Interviewer: The target is an HPt domain-containing protein.

Target sequence: MINFEVLNTYMDNDVDIIFAVFSTYMEDYEDGLERINQLNQDQNWPELFLLSHSLKGILSSFGEESAVSALNNIEEHTRDNIAPDSGDLAIVNKELVTINQQITDYLSNMD

Starting binder: SSPYERELAALAKAIEKIKALIAKNEAEAKKAPTERLLEVVDFLKYLLIRVQQRFREVERMMRENGN

Structure prediction before any mutation:
Amino acid sequence: MINFEVLNTYMDNDVDIIFAVFSTYMEDYEDGLERINQLNQDQNWPELFLLSHSLKGILSSFGEESAVSALNNIEEHTRDNIAPDSGDLAIVNKELVTINQQITDYLSNMD
Amino acid sequence: SSPYERELAALAKAIEKIKALIAKNEAEAKKAPTERLLEVVDFLKYLLIRVQQRFREVERMMRENGN
């Protein structure tokens, strides 16, 4: 889940910046869970590697640790054209739902 | 002012703040790099591009919708 203490540290506790961060994430990655699952089903390891790498970096900047750890494992497997472990996919599926909910709640409370 | 003008003003403010954060975090990364700090810098640079794109899109919509 997002660590708001870490996020606020890097974003200077600036609500305008965090709004831009979360709005941009939802535009570009709200469907990230669906994209990961589809790429895995298609056995498209190169594209799954790229998406996992991108999400890992972004979520790390949010101070997130659980999904970041699982995405790192998925990245390592797919770099070598090996299927991800089902346990890592399950963690990512659960955590991306939680992260999307955290962002949706944050954006709703700024009204 | 119009909704478009208010959004452009907010986006311009966000752009300047993001640029300042990039400079601050790049200076810190030069002194004491960490993986997370480098990822924060990369994300802020990506964010800047996306917010600038949104600014240009709102400018276009304002021109097309009666200005």

Designer: Every structure and outcome here is a computed prediction, not a laboratory measurement.

Interviewer: I need a binder at least as good as the starting one. Do R36Q, E39L and N65F together clear that bar?

Designer: Yes, they are predicted to surpass it, and this becomes the working design. Q36 keeps arginine's hydrogen bond to the target's S60 backbone and adds one to its Y10. L39 gives up glutamate's hydrogen bond to S60 and only grazes the surface, while F65 makes no steady contact. The Y10 bond may help, but no mutation is isolated.

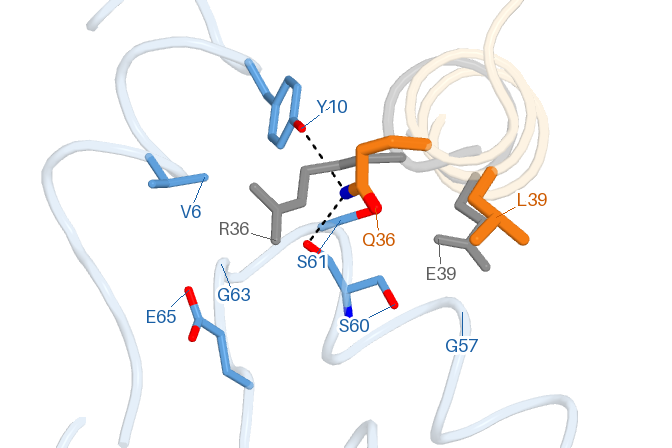
R36Q and E39L near target Y10, G57 and S60, with old side chains gray, new ones orange and target residues blue. Each close-up shows one of several predicted models, with close polar atoms joined by dashes; the text counts only contacts that most of the models share.

Interviewer: Will the target be bound less tightly after K17H, Q36F and L39H?

Designer: Yes, far less tightly in the prediction. H17 replaces lysine's salt bridges to target D14 and D16 with a hydrogen bond to D14. F36 lies against target Y10 and S60 but cannot hydrogen bond, and H39 meets G57 and S60. The added packing apparently does not repay the lost polar contacts.

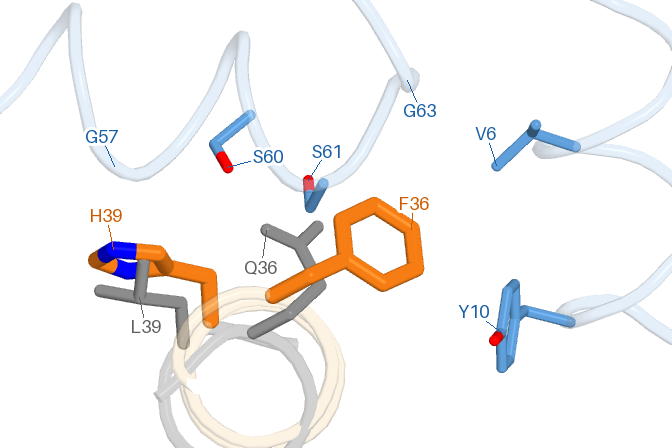
Q36F and L39H near target V6, Y10, G57 and S60.

Interviewer: Is binding lower or higher after A20V?

Designer: Neither; it is predicted to be essentially the same, so we keep alanine. Neither side chain at this spot on the binder's first helix steadily touches the target.

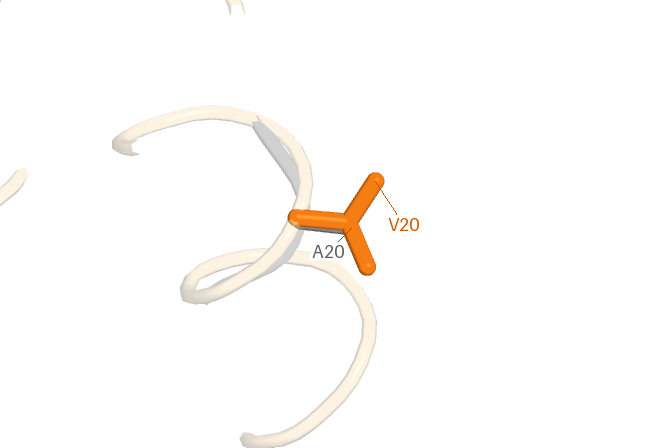
A20V, with no target residue close enough to draw.

Interviewer: Do I18M, F43M, Y46W and V51L leave affinity intact?

Designer: No, predicted affinity drops sharply. On the binder's second helix, F43 nestles among target M11, V21, I58 and S61, whereas methionine keeps only M11 and S61. W46 touches more of the target but loses tyrosine's hydrogen bond to D28. M18 rests on target I17, and L51 skims A20. I suspect positions 43 and 46, without being able to separate them.

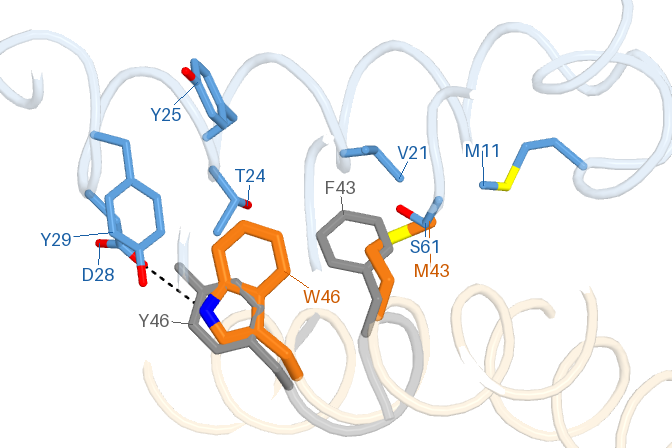
F43M and Y46W near target M11, V21, T24, D28 and Y29.

Interviewer: Does a variant with K17Y, L21M and L47Y at least match the working design?

Designer: No, it is predicted to fall far short, and the model cannot place it reliably. The original K17 pairs with target D14 and D16, L21 covers M11, D12 and I17, and L47 covers A20, V21 and T24. Disturbing both helices' footholds may be too much.

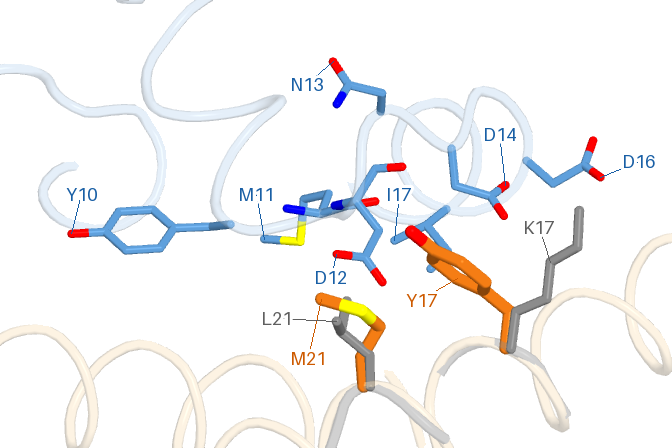
K17Y and L21M laid onto the earlier design's pose, near target M11, D12, D14, D16 and I17.

Interviewer: Does the hold on the target loosen with K17N, L21R, F43T and L44G?

Designer: Yes, greatly, in the prediction, and again the binder's position is uncertain. Asparagine removes the charge facing the target's aspartates. The other mutations replace hydrophobic side chains around target M11 with a charged one, a small polar one and none at all, plausibly dismantling the interface's oily center.

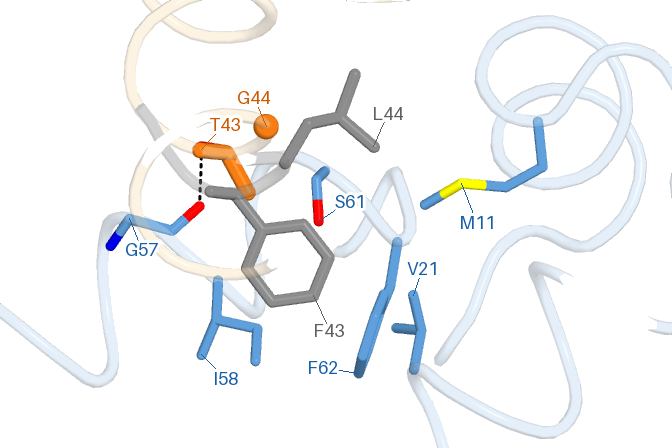
F43T and L44G near target M11, V21, I58 and S61.

Interviewer: Does R50S lower or raise binding?

Designer: It lowers predicted binding. Arginine lies across target T24 and forms salt bridges with E27 and D28. Serine, short and neutral, only brushes T24, so this acidic patch seems to want a long, positive partner.

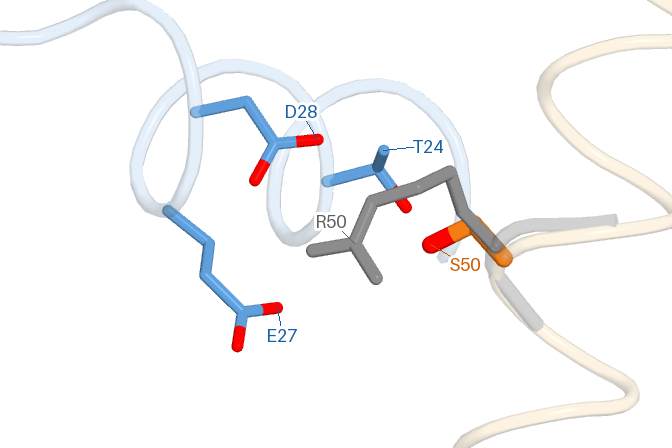
R50S near target T24, E27 and D28.

Interviewer: Does affinity survive A14R, L21N, K24E and V51K?

Designer: No, it is predicted to drop. E24 turns a salt bridge with target D12 into a meeting of like charges. N21 hydrogen bonds to the target's Y10 backbone but lets go of M11 and D12. R14 and K51 both reach target A20, and K51 bonds to T24, yet those gains seem outweighed.

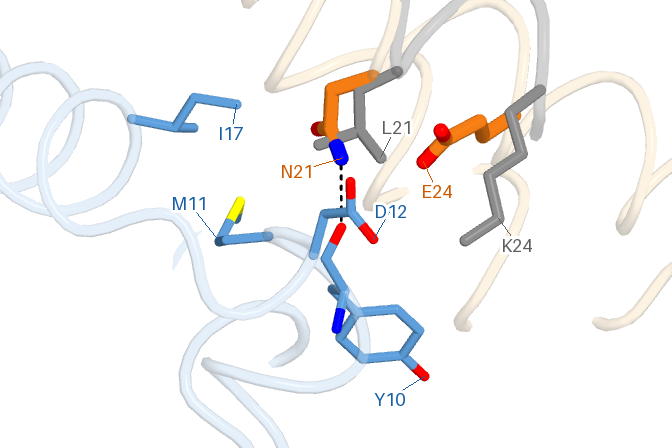
L21N and K24E near target Y10, M11, D12 and I17.

Interviewer: Do K13P, Q36N and V40I measure up to the working design?

Designer: No, they fall short in the prediction. P13 loses the salt bridge to target D16, and proline can distort a helix. N36, shorter than glutamine, loses the hydrogen bonds to target Y10 and S60. I40 keeps Y10 and adds S61. Any of them could contribute.

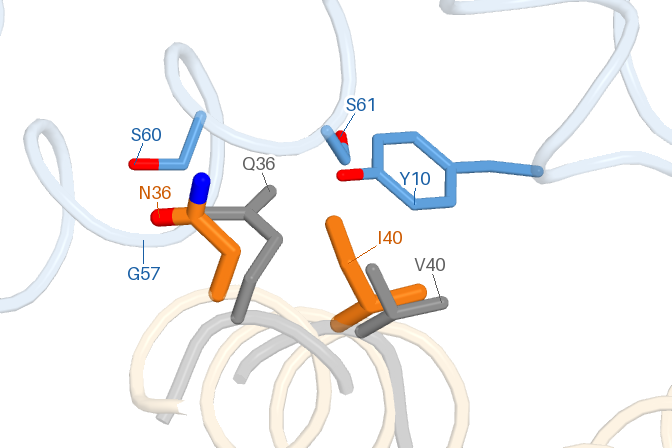
V40I and Q36N near target Y10, S60 and S61.

Interviewer: Will the target be bound less tightly after F43L alone?

Designer: Yes, much less tightly, by the model's account. Leucine keeps target V21 and S61 and picks up F62, but loses M11 and I58. Being hydrophobic is apparently not enough; the broad ring probably spans this site better.

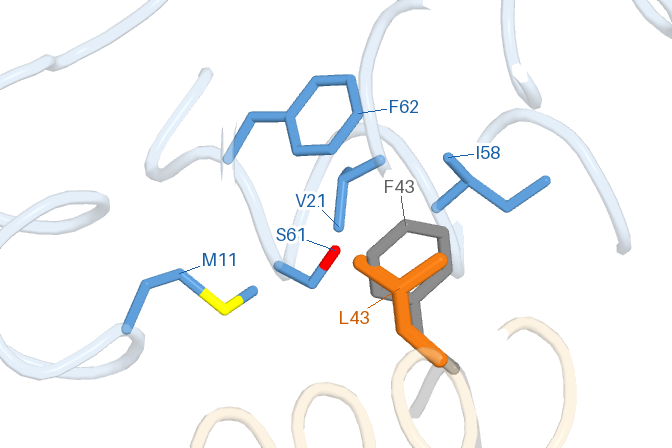
F43L among target M11, V21, I58, S61 and F62.

Interviewer: Is binding lower or higher after K17R?

Designer: Lower, as predicted. Arginine keeps lysine's salt bridges to target D14 and D16 and its contact with I17, so the contacts do not explain the decline.

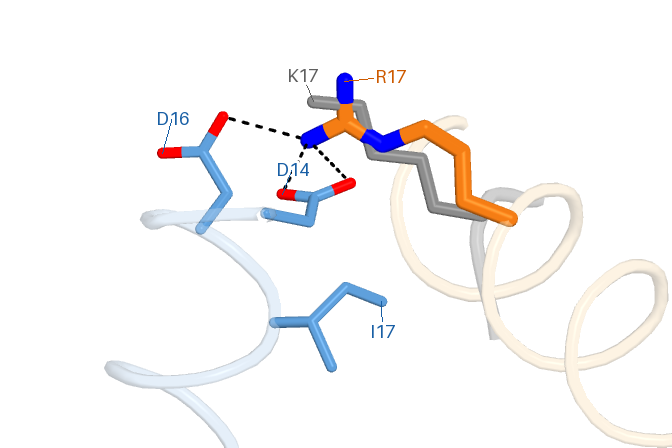
K17R near target D14, D16 and I17.

Interviewer: Does L39Y leave affinity intact?

Designer: No, computed affinity drops. Tyrosine sits more fully against target G57 and S60 than leucine does, but the binder's F43 trades target M11 for F62, and its K13 loses D16. The ring may nudge the binder out of its preferred seat.

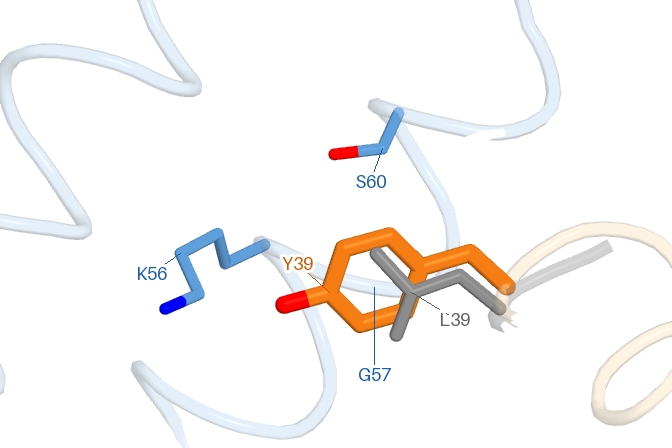
L39Y near target K56, G57 and S60.

Interviewer: Is A14V at least as good as the working design?

Designer: Yes, it is predicted to be better, and we carry it forward. Alanine has no steady contact, while valine just reaches target D16 and A20, perhaps filling a little space. The gain comes even though the binder's K13 loses its salt bridge to D16.

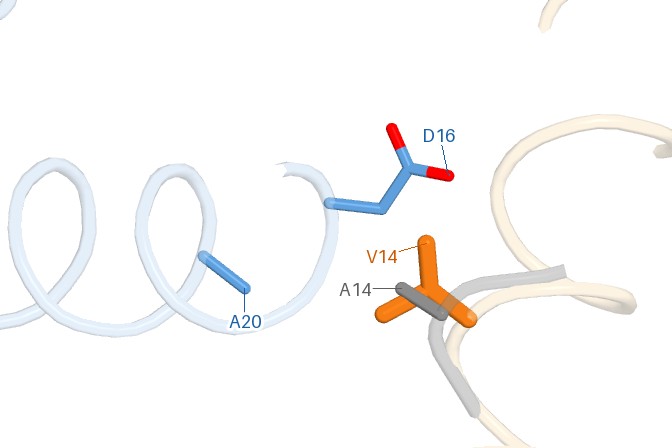
A14V near target D16 and A20.

Interviewer: Will K31R weaken the hold on the target?

Designer: No, the predicted hold is about equally tight, and lysine stays. Neither residue steadily contacts the target from this part of the first helix.

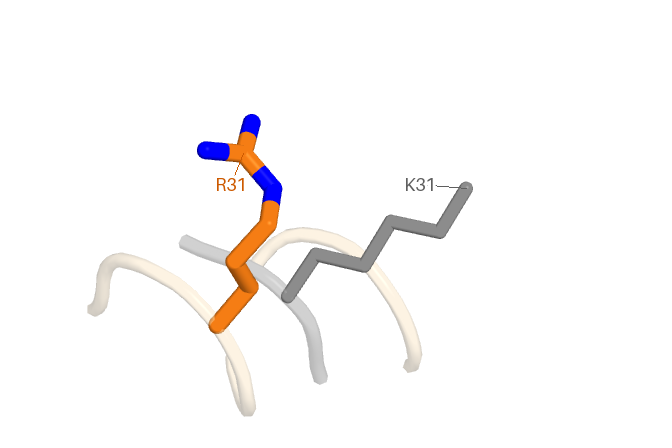
K31R, with no target residue close enough to draw.

Interviewer: Is binding lower or higher with N25Q, D42G, L44T and M62F?

Designer: Higher in the prediction, making this the working design. Q25 hydrogen bonds to the backbone of target Y10, which asparagine only grazes. T44 retreats from target M11, while the binder's G42 and F62 make no steady contact. Its V14 and I18 also settle against target I17. Glutamine's reach may help, but the credit belongs to the whole set.

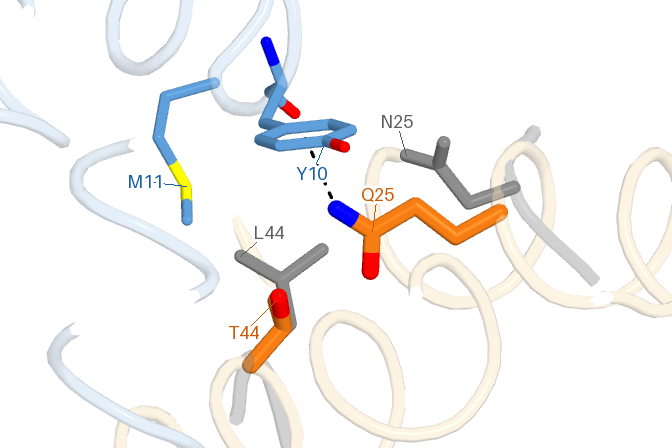
N25Q and L44T near target Y10 and M11.

Interviewer: Does K17Y on its own preserve affinity?

Designer: No, predicted affinity falls, so lysine stays. Tyrosine still touches target I17 but forfeits the salt bridges to D14 and D16, and the binder's V14 slips off I17. Lost charge probably matters, though arginine's result suggests that charge alone is insufficient.

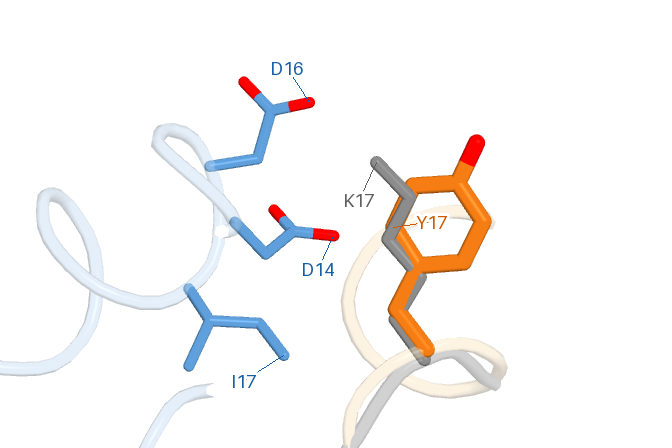
K17Y near target D14, D16 and I17.

Interviewer: Which design comes out best overall?

Designer: The one combining A14V, N25Q, R36Q, E39L, D42G, L44T, M62F and N65F. It is predicted to bind far better than the start, with a confidently modelled interface.

Final binder: SSPYERELAALAKVIEKIKALIAKQEAEAKKAPTEQLLLVVGFTKYLLIRVQQRFREVERMFREFGN

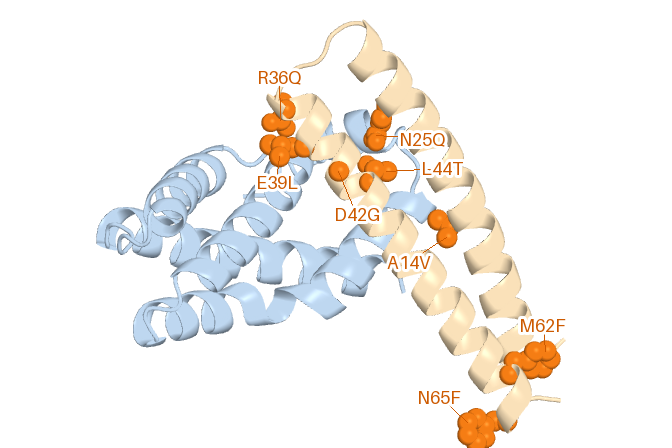
The final complex, with the target pale blue, the binder pale orange and side chains that differ from the start as orange spheres.

Interviewer: What does this target want from a binder?

Designer: The predictions favor a hydrophobic center with positive charges around it. Binder F43 spans target M11, V21, I58 and S61, flanked by L21, V40 and L47. Binder K17 pairs with target D14 and D16, K24 with D12, and R50 with E27 and D28, while Y46 hydrogen bonds to D28. Glutamines at binder positions 25 and 36 hydrogen bond around target Y10, and valine suits position 14.

Single mutations give the clearest warnings: avoid leucine at 43, serine at 50, tyrosine at 39, and arginine or tyrosine at 17. Combined mutations suggest, less firmly, avoiding a negative charge facing target D12 or giving up the hydrogen bonds from binder positions 36 and 46.